The target is a PIN domain-containing protein from Actinomycetota.

Target sequence: MSVPRVVLDSGVVDLAETDQEFRWVVRDLVEGGWEAVIPTVVLAEAVTGRPTDAPVNRAVKRLGTKDTDQAMARRAGQLRSGAERAKTRRVPSGIDAIVAAHAADAGAGVVFTTDPVDLRRLLADFPQIAVERP

Starting nanobody, numbered sequentially like the target: EVQLVESGGGLVQTGDSLRLSCAASGSISSKSRMAWFRQAPGKQRELVARVNFLLEATYADFAKVRFTISRDTAKQTVYLQMSSLRPEDTAVYYCAVEGPKRTYWGQGTQVTVSS

Backbone model:
């Protein structure tokens, strides 16, 4: 059985190192037995190749990353299609859908993001997964 | 300044139920945990239960079956429903708000369970 997950979207990865309250929140959840997940694909948005990547690199070293296999990627596509039916003009991104799929795989937990609108749409059928700002 | 006001303590008999309440005044972080601790005479203060901002609760072993913690985030209030009370539950019960920088404590409310 999967444990609940703390899933970090690209916009919050560096904050897991630089924001005292957010770092405390993530640590509290992990100490409570939850699995911290940084989906590897969010690095495509979080890394710039510049010195400002240092906190992203530290977060990855401490928490690790989690790759997305074919089954998970197909699940992300299904979630994305479901969110389109929510009658908005903007389809959530593929990376947001993959973030949502990692959370949905556990069935319970929290996704942290700076922009929760799309992730809430992707996770509309998962009331046991919260979507929160950091 | 954050202040915590407990209520609901008192003298009850073995087997009774009791509901403790604690309201926080002032601004607390939206990510804070709220908790109940207790301290019996001559013993160390011990955790009873805590509830995080996602409303997930954690219980000490002695409380797991008989006590329920809950939280009203809008009112900044935490509750402890205690059932099947026993003399060994006699203690001062303390409310706490736990955050990244510090923990705030209430003054405590006495719960006494007679035979």
């Amino acid at each position: 059985m999967s444990v609940p997950r703390v899933v970090l979207d690209s916009g919050v990865v560096d904050l897991a190192e630089t924001d005292q309250e957010f770092r405390w929140v993530v640590r509290d959840l992990v100490e409570g037995g939850w699995e911290a997940v940084i989906p590897t694909v969010v690095l495509a948005e979080a890394v710039t190749g510049r010195p400002t990547d240092a906190p992203v690199n530290r977060a990855v070293k401490r928490l690790g990353t989690k790759d997305t296999d074919q089954a998970m990627a197909r699940r992300a596509g299904q979630l994305r299609s479901g969110a389109e039916r929510a009658k908005t003009r903007r389809v959530p991104s593929g990376i947001d859908a993959i973030v949502a799929a990692h959370a949905a795989d556990a069935g319970a937990g929290v996704v942290f993001t700076t922009d929760p609108v799309d992730l809430r749409r992707l996770l509309a059928d998962f009331p046991q997964i919260a979507v929160e700002r950091p | 300044e954050v202040q915590l006001v407990e209520s609901g303590g008192g003298l009850v008999q073995t087997g009774d139920s009791l509901r403790l309440s604690c309201a926080a005044s002032g601004s607390i972080s939206s990510k804070s945990r709220m908790a109940w601790f207790r301290q019996a005479p001559g013993k160390q203060r011990e955790l009873v239960a805590r509830v995080n901002f996602l409303l997930e609760a954690t219980y000490a072993d002695f409380a797991k079956v008989r006590f329920t913690i809950s939280r009203d985030t809008a009112k900044q209030t935490v509750y402890l429903q205690m059932s099947s009370l026993r003399p060994e539950d006699t203690a001062v019960y303390y409310c706490a708000v736990e955050g990244p920088k510090r923990t705030y404590w209430g003054q405590g409310t006495q719960v006494t369970v007679s035979s």

All structures and outcomes below are predictions from a model, and none has been checked by experiment.

## Mutant 1

What does L54Y+G99Y, in CDR2 and CDR3, do to the starting nanobody?

Prediction: It ranks far worse, and the starting design remains the parent. Binder L54 sits against a hydrophobic patch formed by target L29, W34 and V110, while G99 only grazes target W24. The mutant cannot be placed reliably on the target. Both mutations add bulk, so crowding is plausible, but either could be responsible.

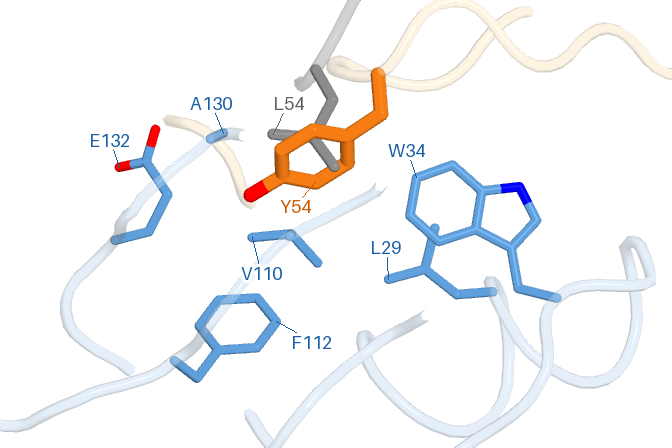
L54Y near target L29, W34 and V110, with the old side chain gray, the new one orange and target residues blue. Only one of the repeated predictions is pictured each time, with dashes for its possible hydrogen bonds; a bond that most other predictions lack is treated as absent in the text.

## Mutant 2

How does L54Y fare alone?

Prediction: This also ranks far worse and is dropped. Again no dependable binding mode emerges, so L54Y is enough to cause the loss, and the effect of G99Y remains unknown. The patch that accommodates leucine probably has too little room for a rigid ring with a polar hydroxyl.

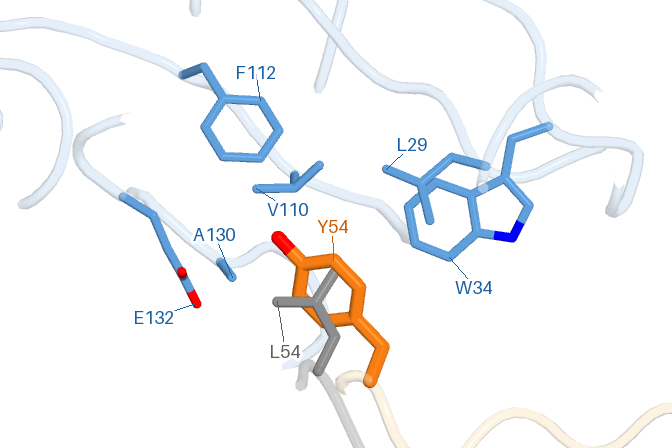
L54Y beside target L29, W34, V110 and F112.

## Mutant 3

What follows from S32P in CDR1?

Prediction: The ranking is essentially unchanged, and the parent stays. Neither serine nor proline makes a lasting contact with the target. Neighboring binder K31 gains contact with target F112 and a hydrogen bond to the P134 backbone, without any evident benefit.

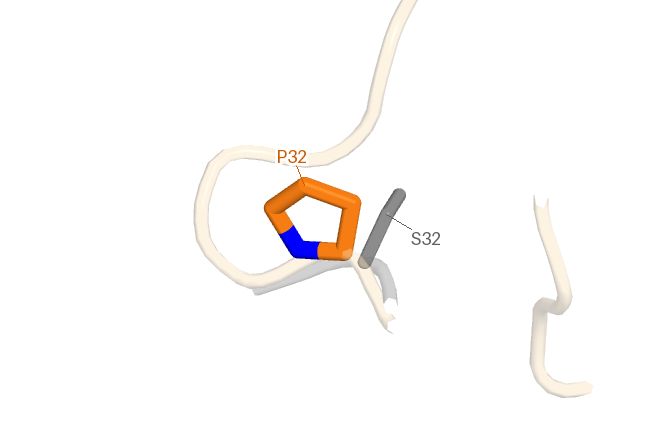
S32P, with no target residue near enough to be drawn.

## Mutant 4

How does S29N+L54V, in CDR1 and CDR2, compare with the parent?

Prediction: It ranks about level and is not adopted. Asparagine preserves the hydrogen bond from binder S29 to target E21. The shorter valine keeps target W34 but no longer reaches L29 or V110.

Elsewhere, binder F53 picks up target L29, K31 gains F112 and a salt bridge to E132, and K101 loses Q20. These shifts may offset one another. In this pairing, position 54 tolerates a smaller aliphatic side chain.

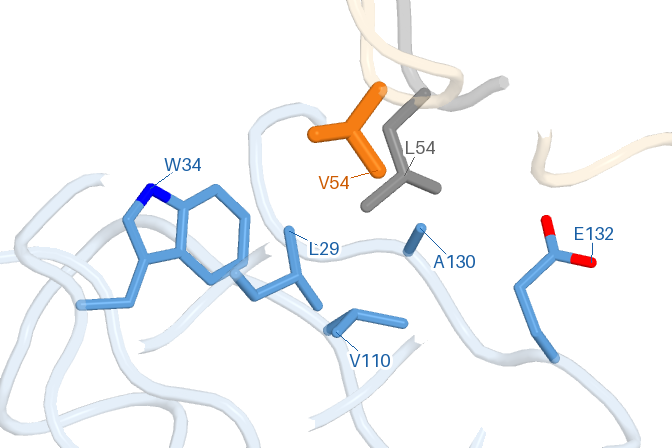
L54V with target L29, W34 and V110.

## Mutant 5

What happens with K31Y+K101F, in CDR1 and CDR3?

Prediction: The pair is predicted to strengthen binding and becomes the parent. Binder K31 lay against target E21 and V25 and hydrogen-bonded to the R133 backbone. Tyrosine gives up that bond but adds the aromatic residues F22, W24 and F112. Binder F101 keeps lysine's contact with target Q20 and extends to E21.

Binder R33 loses target W24, and F53 loses E132. The broader surface covered by the two rings may outweigh these losses, though neither mutation can be credited separately.

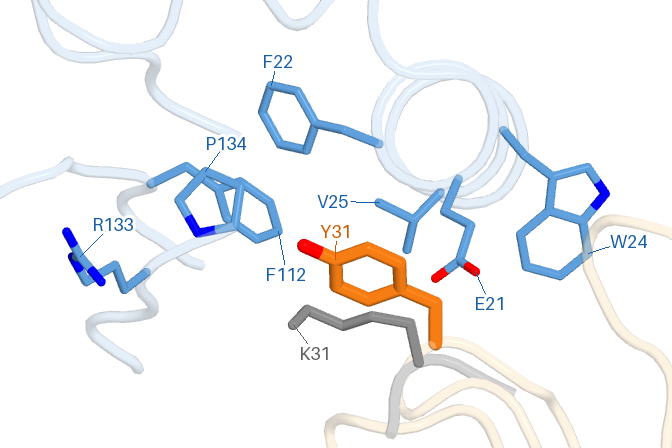
K31Y among target E21, F22, W24, V25 and F112.

## Mutant 6

What is the effect of P100S in CDR3?

Prediction: The mutant falls far below the parent, so proline stays. Serine touches the same target residues, E21 and W24, and the W24 contact of binder Y31 passes to R33. Such small changes do not explain so large a drop. Proline may hold the loop in shape, or its nonpolar ring may fit the tryptophan better.

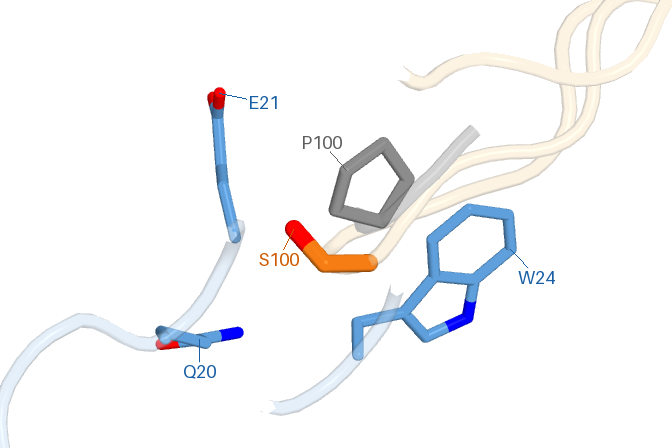
P100S next to target Q20, E21 and W24.

## Mutant 7

Where does E56Y, in CDR2, leave the design?

Prediction: It ranks better and is carried forward. Both the old and new side chains rest against target W34, so the gain may lie in the quality of that contact. An aromatic ring is generally a better partner for tryptophan than a carboxylate, which is costly to shield from water.

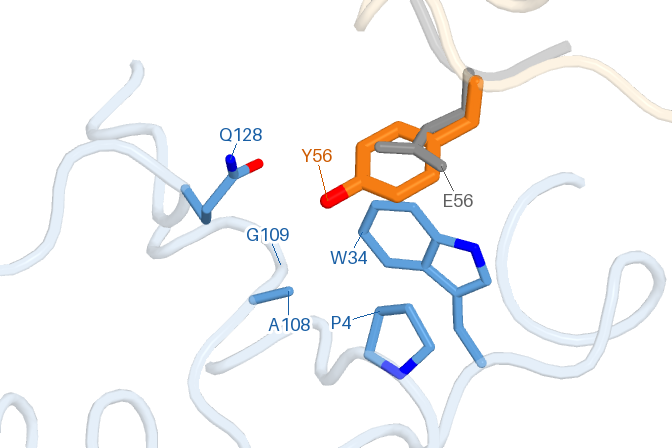
E56Y near target P4, W34, G109 and Q128.

## Mutant 8

What does R50Y in CDR2 change?

Prediction: Modelled binding strengthens, making this the new parent. Binder R50 had no persistent target contact, and tyrosine merely brushes target G32. Binder Y31 gains target P134, and the G99 backbone forms a hydrogen bond to W24. Binder R33 loses its close packing with target D28 but retains the salt bridge. The benefit seems indirect, perhaps a small adjustment in how the loops sit.

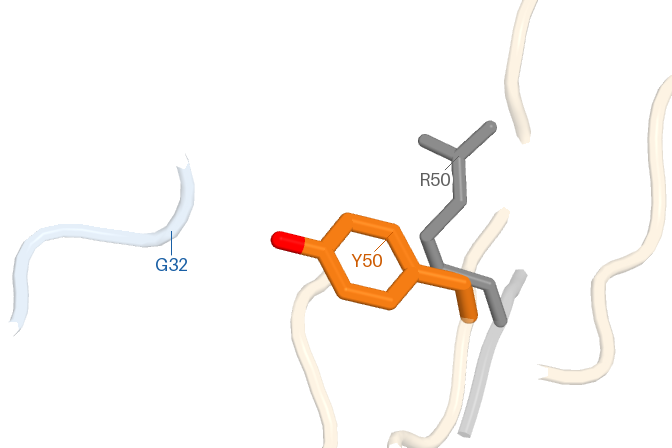
R50Y beside target G32.

## Mutant 9

How does Y31R in CDR1 rank?

Prediction: There is no clear change, and Y31 is retained. Arginine keeps target E21 and V25 and loses W24, F112 and P134. In exchange it forms a salt bridge with E132 and a hydrogen bond to the R133 backbone. This site apparently accepts either aromatic packing or polar bonding, which cautions against attributing the gain in mutant 5 to tyrosine alone.

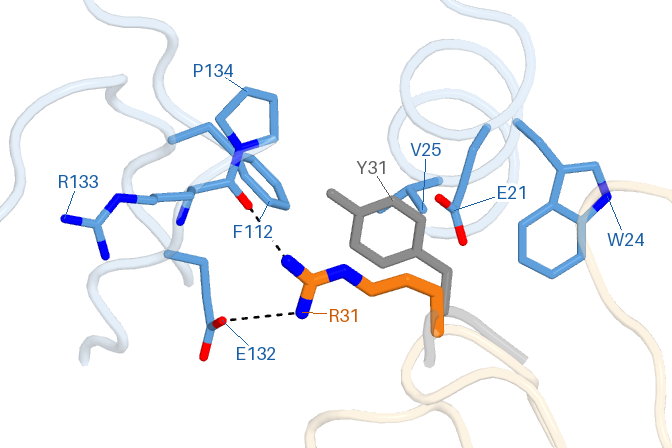
Y31R with target E21, V25, F112, E132 and R133.

## Mutant 10

What comes of P100K in CDR3?

Prediction: It is expected to weaken binding greatly and is discarded. Lysine still meets target E21 and W24, and it adds packing and a hydrogen bond with Q20. However, binder G99 loses its backbone hydrogen bond to W24, and F101 loses both Q20 and E21. With serine and lysine both ranking far worse, proline's likely role is to shape CDR3.

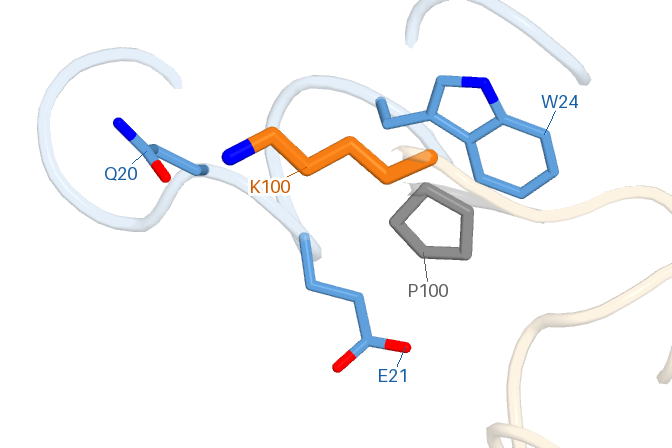
P100K against target Q20, E21 and W24.

## Mutant 11

How does the design respond to S29G+F53M, in CDR1 and CDR2?

Prediction: Its ranking drops sharply, and the parent is kept. Glycine removes the hydrogen bond to target E21. Methionine holds on to target V25 but loses the contact that F53 made with F112. Binder Y31 loses F112 too, while R33 packs against D28 again. The lost hydrogen bond, the lost aromatic contacts or both could account for the result.

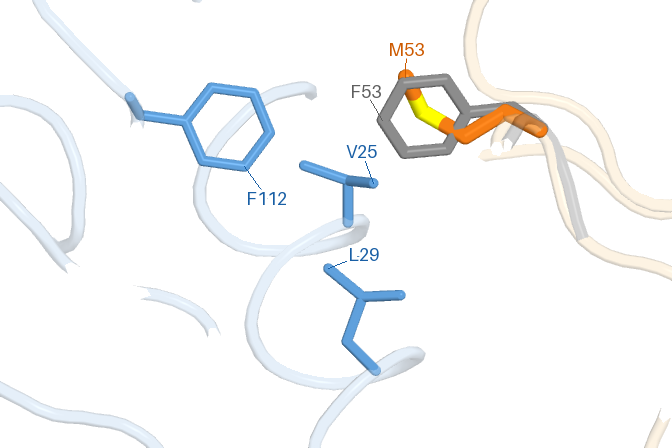
F53M near target V25, L29 and F112.

## Mutant 12

What do the CDR2 mutations N52F+Y56I do together?

Prediction: They rank far worse and are not taken forward. In the current parent, binder N52 lightly touches target D28, L29 and W34. Binder Y56 now lies against target P4 and W34 and hydrogen-bonds to the backbone of G109 and Q128.

The mutant has no trustworthy placement on the target. Phenylalanine may crowd position 52, and isoleucine cannot make tyrosine's side-chain hydrogen bonds, but the two effects are not separated.

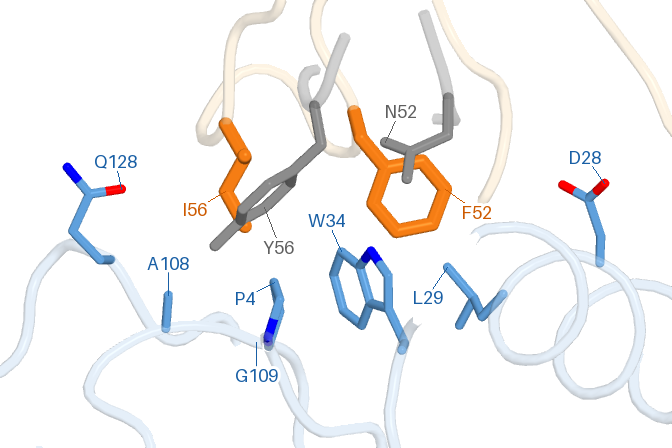
N52F+Y56I with target P4, D28, L29, W34, G109 and Q128.

## Mutant 13

What does Y50S in CDR2 mean for the ranking?

Prediction: It makes little difference, so Y50 remains. Serine gives up the faint contact with target G32 at no apparent cost. Since such different side chains rank alike, the gain from R50Y probably owes more to removing arginine than to adding a ring.

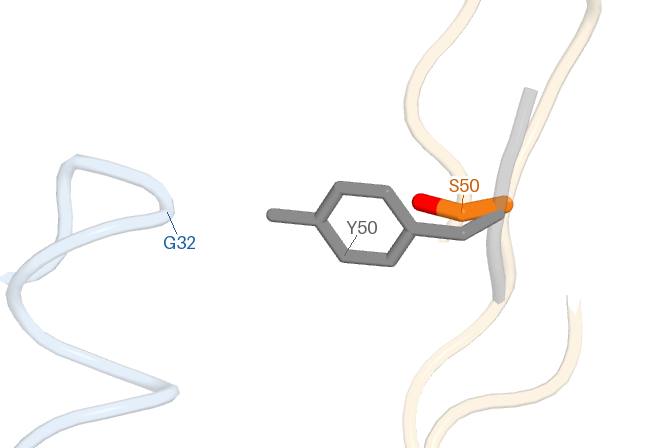
Y50S near target G32.

## Mutant 14

How does R33L in CDR1 fare?

Prediction: Binding is predicted to weaken, and arginine is kept. Binder R33 forms a salt bridge with target D28, which leucine only skims. Binder E98 now contacts target W24 and sits close to D28, bringing two negative charges together. Arginine therefore seems useful both as a partner for the aspartate and as a buffer between the acids.

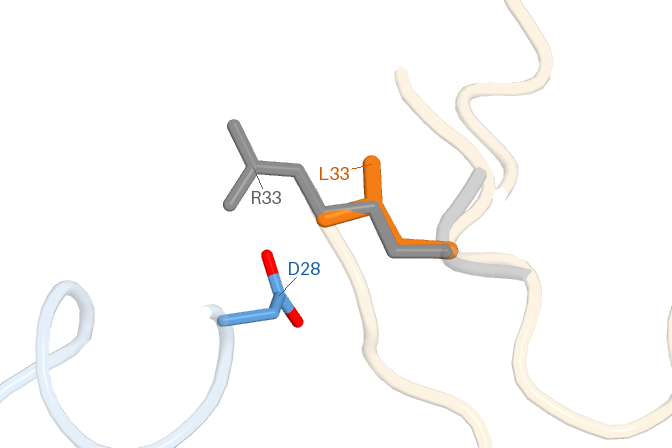
R33L opposite target D28.

## Mutant 15

What is the result of Y56W in CDR2?

Prediction: The mutant ranks roughly even with the parent, which stays. Tryptophan keeps target P4 and W34 and adds A108, but loses the hydrogen bonds to the G109 and Q128 backbone. The extra surface may compensate, suggesting that an aromatic ring matters more here than those particular bonds.

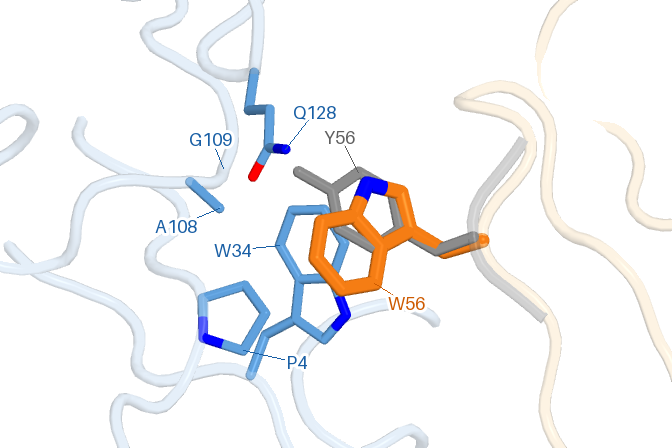
Y56W with target P4, W34, A108, G109 and Q128.

## The final design

The best design overall is mutant 8, carrying K31Y+R50Y+E56Y+K101F. It ranks far better than the starting nanobody, and its interface is predicted with confidence.

Final sequence: EVQLVESGGGLVQTGDSLRLSCAASGSISSYSRMAWFRQAPGKQRELVAYVNFLLYATYADFAKVRFTISRDTAKQTVYLQMSSLRPEDTAVYYCAVEGPFRTYWGQGTQVTVSS

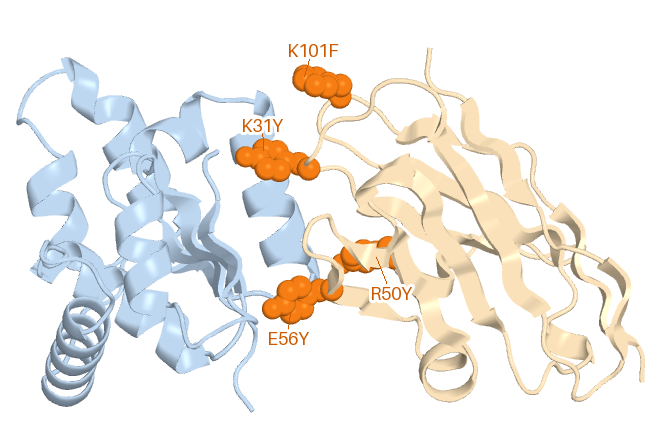
The final complex, with the target pale blue, the binder pale orange and the side chains that differ from the start as orange spheres.

## What the target wants

The predictions favor a binder that covers the target's helical surface from Q20 to D28 and the hydrophobic residues W34, V110 and F112 beside it. In CDR1, binder position 31 can be tyrosine, spreading over target V25 and F112, or arginine, pairing with E132. Position 33 favors a positive charge facing target D28. Serine or asparagine at 29 supplies a hydrogen bond to target E21.

In CDR2, the modelled interface uses F53 against target V25 and F112, a modest aliphatic side chain at 54, and tyrosine or tryptophan at 56 against P4 and W34. Position 50 does better with uncharged tyrosine or serine than with arginine. In CDR3, proline is strongly favored at 100, between G99, whose backbone bonds to target W24, and F101, which covers Q20 and E21.

The predictions argue against tyrosine at 54, serine or lysine at 100, and leucine at 33. They also disfavor S29G+F53M and N52F+Y56I, though only as pairs. An added contact is not enough to improve predicted binding if neighboring residues lose theirs.